Interviewer: The target is a bacterial ArsR family transcriptional regulator: MTELNQPGRQPGWNYLSNHSHVLICLVQNPHARIRDIAARVQITERAVQRILQDLEAAGVITKEKQGRRNRYTINLEGHLRHPLESHARVRDLLAFAVEEGL

The starting nanobody is: EVKLVESGGGLVQPGGSLRLSCAASGGSISRSLMGWYRQTPGKQRDLVADITSRGITNYGDSVKGRFTISRDNTKNTVYLQMNSLKPEDTAVYYCARLDVDPGPKYLTFTVYWGQGTQVTVSS

Modelled complex:
Amino acid sequence: MTELNQPGRQPGWNYLSNHSHVLICLVQNPHARIRDIAARVQITERAVQRILQDLEAAGVITKEKQGRRNRYTINLEGHLRHPLESHARVRDLLAFAVEEGL
Amino acid sequence: EVKLVESGGGLVQPGGSLRLSCAASGGSISRSLMGWYRQTPGKQRDLVADITSRGITNYGDSVKGRFTISRDNTKNTVYLQMNSLKPEDTAVYYCARLDVDPGPKYLTFTVYWGQGTQVTVSS
Repeated sequence: MTELNQPGRQPGWNYLSNHSHVLICLVQNPHARIRDIAARVQITERAVQRILQDLEAAGVITKEKQGRRNRYTINLEGHLRHPLESHARVRDLLAFAVEEGL
Repeated sequence: EVKLVESGGGLVQPGGSLRLSCAASGGSISRSLMGWYRQTPGKQRDLVADITSRGITNYGDSVKGRFTISRDNTKNTVYLQMNSLKPEDTAVYYCARLDVDPGPKYLTFTVYWGQGTQVTVSS
């Protein structure tokens, strides 16, 4: 049982999953290190790595490196995965999280 | 294509000042997030400062109040003014450029790095 399953109090729960939180962190700070993401999302670094693997395996993100250029993309057309959310796309999830200045 | 060239590093005594420059080519920086990072041997690259296309700045805690980032889009150049330098500021300083390319299917982030310039603060 993880800490995520413990009964929450104020503020003991979130509307969005940690997968959503990690994705939001990447959009807001593409240079973010795993330890920085972990601190912001309030999970372990290993949990962040596992989430990134899930996102990459699902094709939500792709990464490449060429010399001094690092590139990653986020697939905005993919549908959200839970049946209650599957009418929405990744772009809809990110619409409120994408800050001006990126 | 895109190229970032840092300059202005060197040896300086504690309490001294240096100004770093990052000259960009291969495209205008006017819409880019620009930043300075630093790295010491055996450690990860740390954010020093960044500046948005609109001029909004952000600083690492250890340099706040001592360092100032600025940009001159007409010269395609970003600067880092470093005052009150300390030995712990010794590092290789890298210029970074982040471009965000929104499209109908994808949101693409491209980070470009310079080669770095050495800053050494020693008595």

Where do they meet?

Designer: Numbering each chain sequentially, binder residues 105 to 113, mostly CDR3, pair backbone to backbone with the target stretch from Arg68 to Leu76. Binder side chains also cover target Val27, Pro30 and His31. All structures and outcomes here are computed, not measured. Each variant is compared with the reference, the best design so far.

Interviewer: What does the binder replacement p.Leu98Gly do?

Designer: It is predicted to be beneficial and becomes the reference. Leu98 in CDR3 rests against target Pro30, whereas glycine makes a backbone hydrogen bond to target His31. Binder Leu33 gains contact with both, though two framework contacts go. Removing the side chain may let this target loop settle closer.

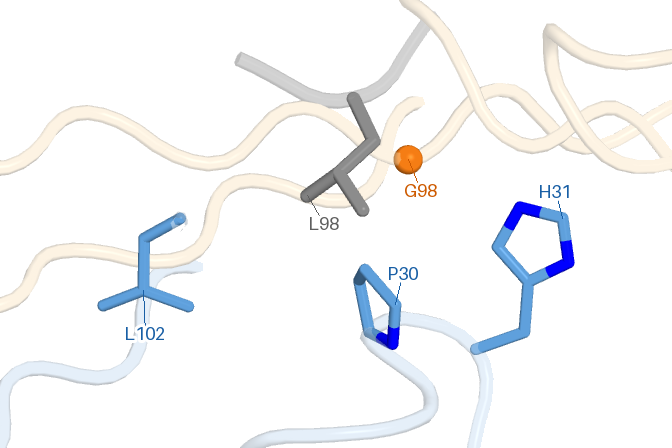
p.Leu98Gly beside target Pro30 and His31, with the old side chain gray, the new orange and target residues blue. Here and below, any dashes link polar atoms that lie close in one sampled model; the text goes by what most predictions agree on, which may be fewer bonds.

Interviewer: And p.Phe109Gly + p.Thr110Arg?

Designer: The pair is predicted to be strongly deleterious. In the reference, Phe109 contacts target Val27, Pro30, Tyr72 and Ile74, and Thr110 meets target Arg69. The variant cannot be placed reliably. Lost hydrophobic packing and repulsion between arginines are both plausible causes.

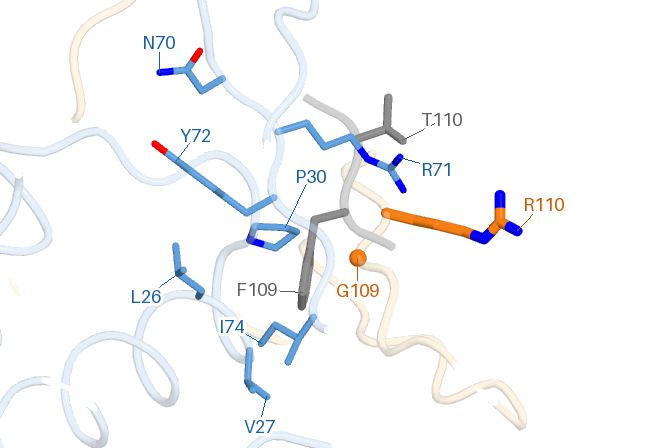
p.Phe109Gly + p.Thr110Arg with target Val27, Pro30, Arg71, Tyr72 and Ile74.

Interviewer: What about p.Thr108Tyr?

Designer: This is predicted to be strongly deleterious. Thr108 lies against target Arg71 and Thr73, and with tyrosine no dependable complex emerges. The paired strand may prefer a compact, beta-branched residue here.

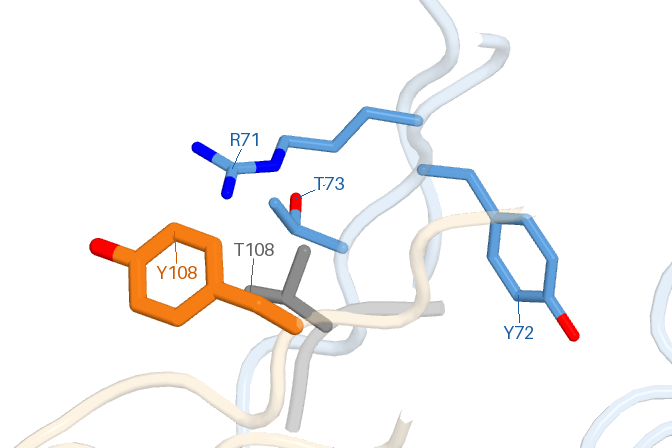
p.Thr108Tyr near target Arg71, Tyr72 and Thr73.

Interviewer: How does p.Leu33Tyr + p.Val111His fare?

Designer: The prediction is strongly deleterious, with the binding geometry uncertain. Leu33 in CDR1 and Val111 in CDR3 both touch target Pro30 and His31 in the reference, so larger, more polar rings could crowd that loop.

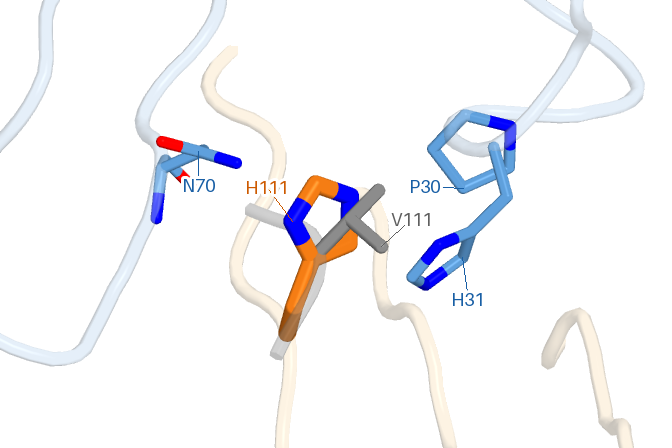
p.Val111His with target Pro30, His31 and Asn70.

Interviewer: And p.Gly35Asp + p.Leu107Ser?

Designer: Together they are predicted to be strongly deleterious, leaving no trustworthy arrangement. Gly35 in CDR1 grazes target His31, while Leu107 covers target Val27 and Leu76. Aspartate might bury a charge, and serine would offer little hydrophobic surface.

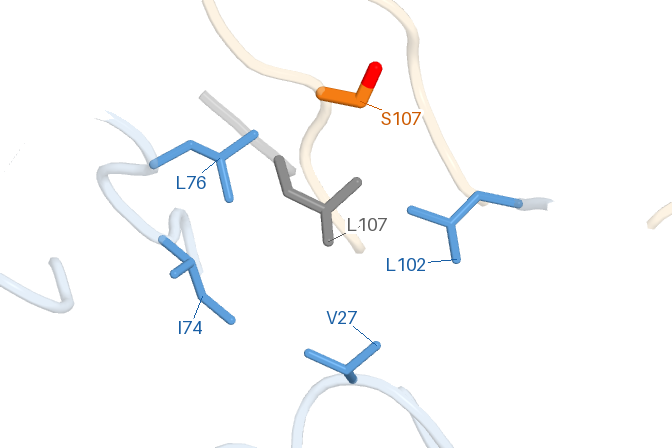
p.Leu107Ser, overlaid on the reference pose, near target Val27, Ile74 and Leu76.

Interviewer: What happens with p.Leu107Ile + p.Phe109Leu?

Designer: This variant is predicted to be strongly beneficial, and both replacements carry forward. Ile107 keeps its contact with target Leu76 but leaves Val27. Leu109 trades target Pro30 for Leu26 while retaining Val27, Tyr72 and Ile74. Both backbone pairings persist, and binder Tyr37 regains a hydrogen bond to target His31 as Gly98 loses its own. Leucine may fit the hydrophobic patch better, and isoleucine favors strands, but their contributions cannot be separated.

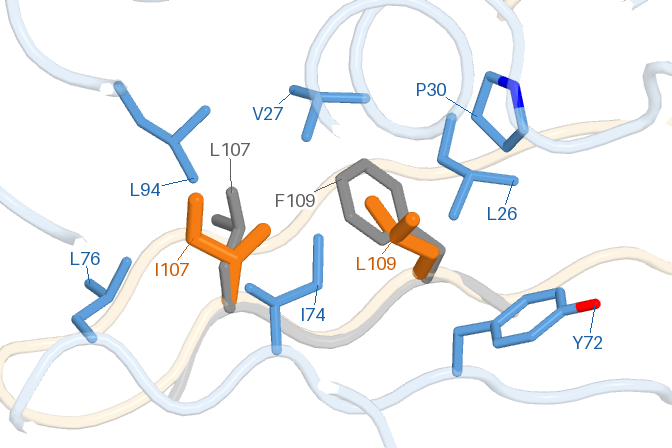
p.Leu107Ile + p.Phe109Leu among target Leu26, Val27, Tyr72, Ile74 and Leu76.

Interviewer: What about p.Val111Tyr + p.Tyr112Trp?

Designer: It is predicted to be deleterious, so the reference stays. Tyr111 adds packing against target Asn70 and Tyr72, and Trp112 lies on target Arg69 as tyrosine does. Binder Trp113 stops packing against target Arg68, but the contacts do not clearly explain the decline.

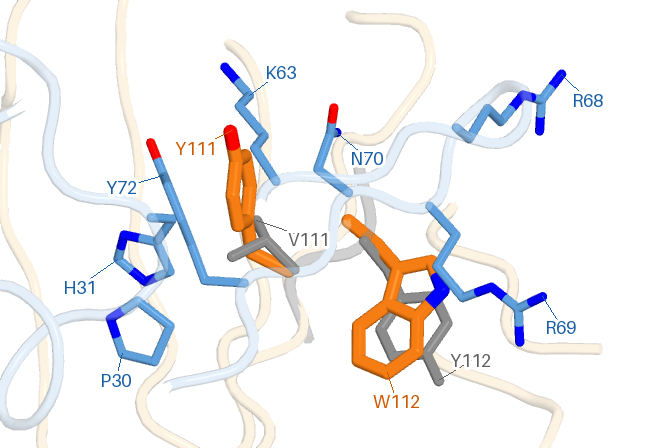
p.Val111Tyr + p.Tyr112Trp with target His31, Arg68, Arg69, Asn70 and Tyr72.

Interviewer: And p.Val100Phe + p.Tyr112Glu?

Designer: A strongly deleterious effect is predicted. CDR3 position 100 shifts from target Pro30 and Leu102 to target Val27 and Val98. Glu112 still touches target Arg69, but no salt bridge appears. Either added bulk at 100 or the lost aromatic face at 112 could be responsible.

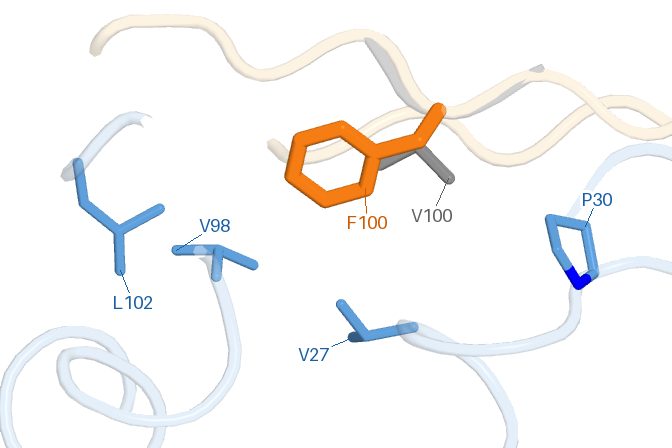
p.Val100Phe with target Val27, Pro30, Val98 and Leu102.

Interviewer: How about p.Gly98Phe + p.Ile107Trp?

Designer: That is predicted to be strongly deleterious, and the binder's placement becomes unreliable. Gly98 only brushes target Pro30 and His31, and Ile107 sits against target Leu76. Either site may lack room for a large ring.

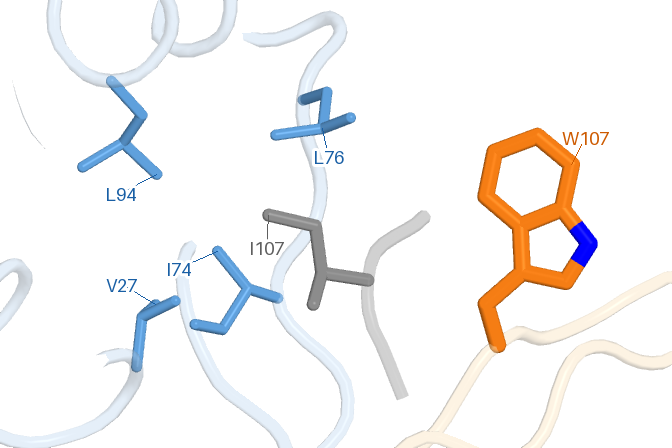
p.Ile107Trp, overlaid on the reference pose, near target Val27, Ile74, Leu76 and Leu94.

Interviewer: What does p.Thr108Val + p.Tyr112Trp do?

Designer: It is predicted to be beneficial and becomes the reference. Position 108 still meets target Arg71 and position 112 target Arg69, so the contacts offer little explanation. Valine keeps threonine's branched shape without the hydroxyl, which may suit the strand. Trp112 also appears in the deleterious pair with Tyr111, so its own effect is unresolved.

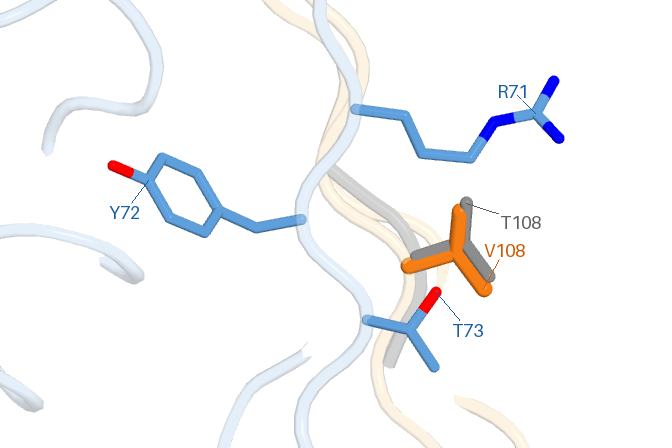
p.Thr108Val beside target Arg71, Tyr72 and Thr73.

Interviewer: And p.Lys105Ile + p.Tyr106Gly?

Designer: These are predicted to be strongly deleterious together. Position 105 keeps its backbone bond to target Leu76 but leaves Glu77 for Thr73 and Asn75, the target residues that Tyr106 covers and glycine cannot. Binder Pro104 also loses its backbone hydrogen bond to target Arg91. This end of the strand may loosen.

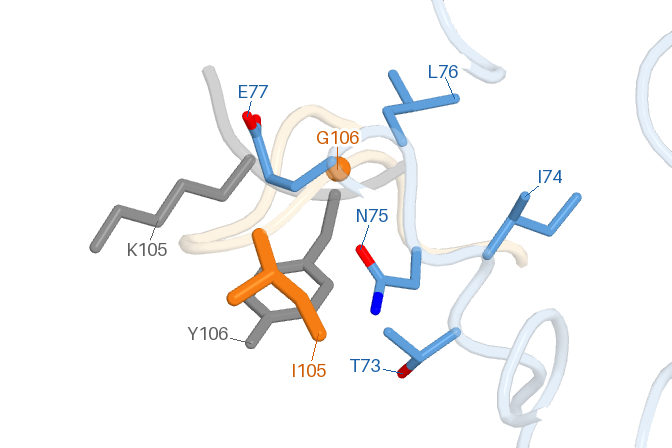
p.Lys105Ile + p.Tyr106Gly along target Thr73 to Glu77.

Interviewer: What about p.Gly35Leu + p.Thr110Tyr?

Designer: The predicted effect is strongly deleterious. Leu35 presses against target His31, and Tyr110 reaches target Arg71 as well as Arg69. However, binder Leu33 and Tyr37 lose hydrogen bonds to that histidine, suggesting that new packing displaces more useful interactions.

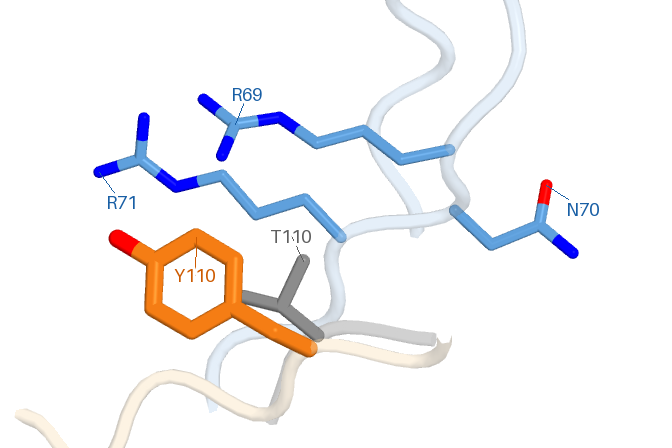
p.Thr110Tyr with target Arg69, Asn70 and Arg71.

Interviewer: How does p.Gly98Asn fare?

Designer: On its own it is predicted to be strongly deleterious, with no convincing docking. Glycine's light contact with target Pro30 and His31 probably does not mean there is space to fill.

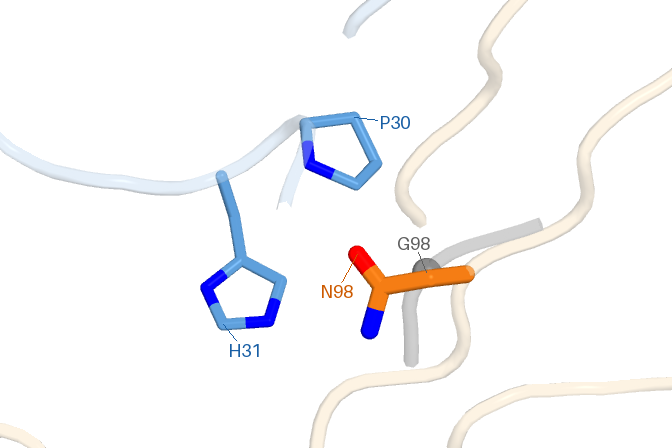
p.Gly98Asn beside target Pro30 and His31.

Interviewer: And p.Ile107Tyr + p.Trp112Ala?

Designer: This combination is predicted to be strongly deleterious, and its interface is unresolved. Tyrosine may fit poorly where Ile107 meets target Leu76, while alanine removes the broad ring lying against target Arg69.

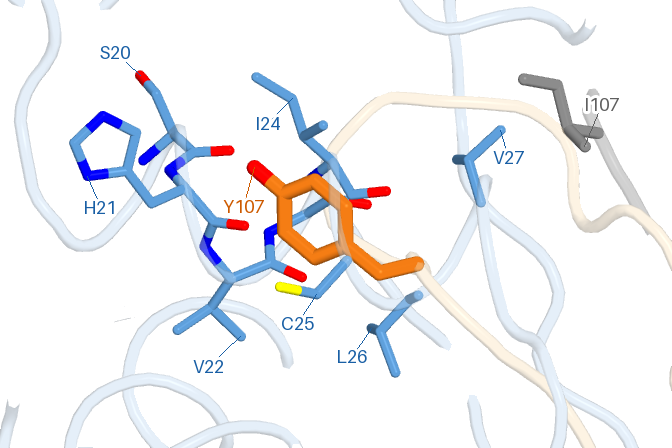
p.Ile107Tyr, overlaid on the reference pose, with target Ser20 to Val27.

Interviewer: What happens with p.Gly98Tyr?

Designer: Tyrosine is predicted to be strongly deleterious, leaving the binder without a clear position. As with asparagine, crowding where glycine skims target Pro30 and His31 is the likely reason.

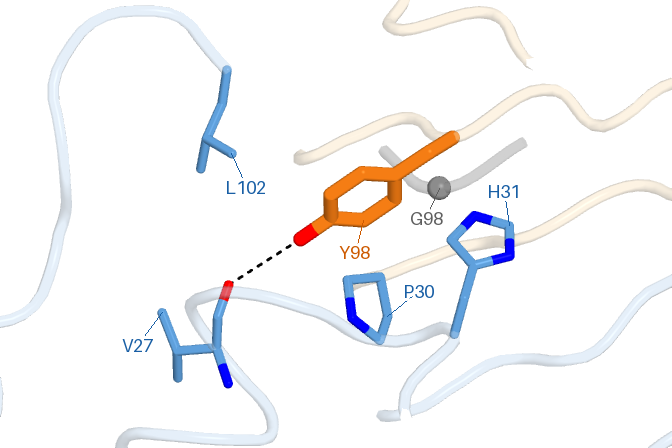
p.Gly98Tyr near target Val27, Pro30, His31 and Leu102.

Interviewer: And p.Gly98Leu + p.Pro104Lys?

Designer: The pair is predicted to be strongly deleterious, with no reliable complex. Leucine returns bulk beside target Pro30, although the starting design docks with it. Pro104 bonds to target Arg91 through its backbone, and lysine could relax that turn or repel the arginine.

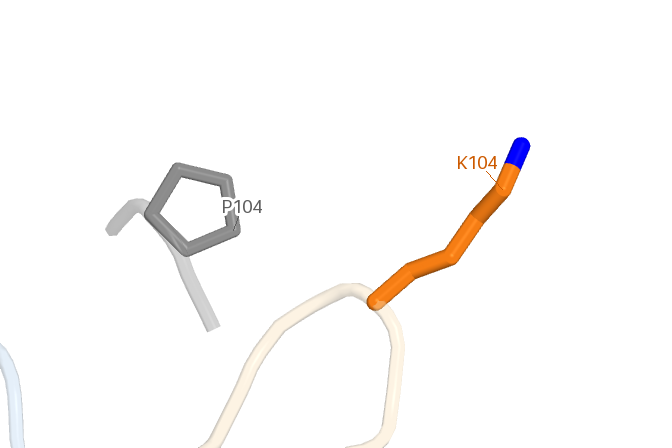
p.Pro104Lys, overlaid on the reference pose, with no target residue close enough to draw.

Interviewer: What about p.Ile107Tyr + p.Leu109Phe?

Designer: It is predicted to be strongly deleterious. Both backbone pairings survive, Tyr107 adds target Val27, and Phe109 adds target Pro30. Yet binder Val100 loses those same residues, and binder Asp50 loses its hydrogen bond to target Asn29. The rings seem to gain contact at their neighbors' expense.

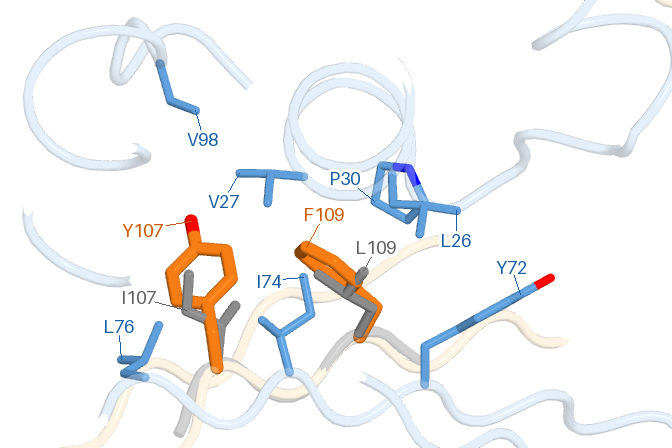
p.Ile107Tyr + p.Leu109Phe among target Leu26, Val27, Pro30, Ile74 and Leu76.

Interviewer: And p.Ala96Ser + p.Tyr106Lys?

Designer: The prediction is strongly deleterious. Ser96, at the base of CDR3, adds a hydrogen bond to target His31, but binder Leu33 and Tyr37 lose theirs. Lys106 keeps target Thr73 and loses Asn75. Competition for the histidine or the missing ring could account for it.

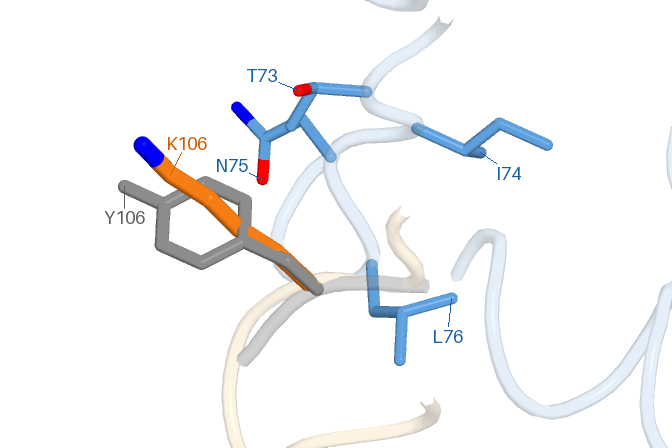
p.Tyr106Lys along target Thr73 to Leu76.

Interviewer: Which design stands best overall?

Designer: The one carrying p.Leu98Gly + p.Leu107Ile + p.Thr108Val + p.Phe109Leu + p.Tyr112Trp. Against the start, this set is predicted to be strongly beneficial, and its interface is confidently modelled: EVKLVESGGGLVQPGGSLRLSCAASGGSISRSLMGWYRQTPGKQRDLVADITSRGITNYGDSVKGRFTISRDNTKNTVYLQMNSLKPEDTAVYYCARGDVDPGPKYIVLTVWWGQGTQVTVSS

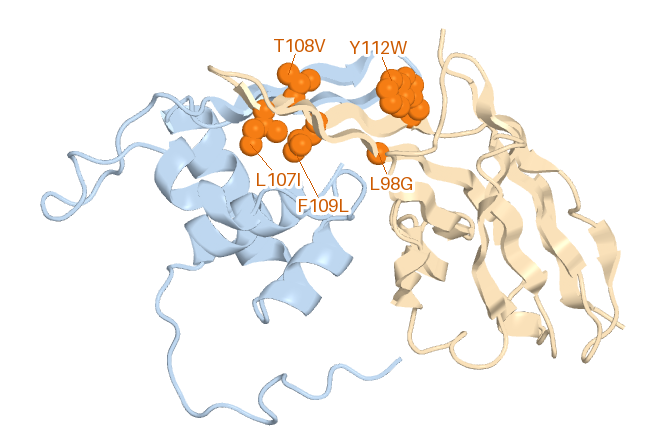
The final complex, with the target pale blue, the binder pale orange and side chains differing from the start as orange spheres.

Interviewer: What does this target want from a binder?

Designer: The predictions favor a strand whose backbone at binder positions 105, 107, 109, 111 and 113 pairs with target Leu76, Ile74, Tyr72, Asn70 and Arg68. They favor aliphatic side chains along it: Ile107 and Leu109 on the hydrophobic patch, Val108 against target Arg71, and Val111 by target Pro30. The best design also keeps Pro104, Lys105 and aromatics at 106 and 112, though that evidence comes from paired replacements.

Around target His31, they favor glycine at binder position 98 and, less certainly, small residues at 35 and 96, leaving binder Leu33 and Tyr37 free to form hydrogen bonds. They disfavor added bulk at 98, tyrosine at 108, and combinations that put rings at 107 or 111 or glycine into the strand. Extra contacts are not expected to help when they displace existing ones.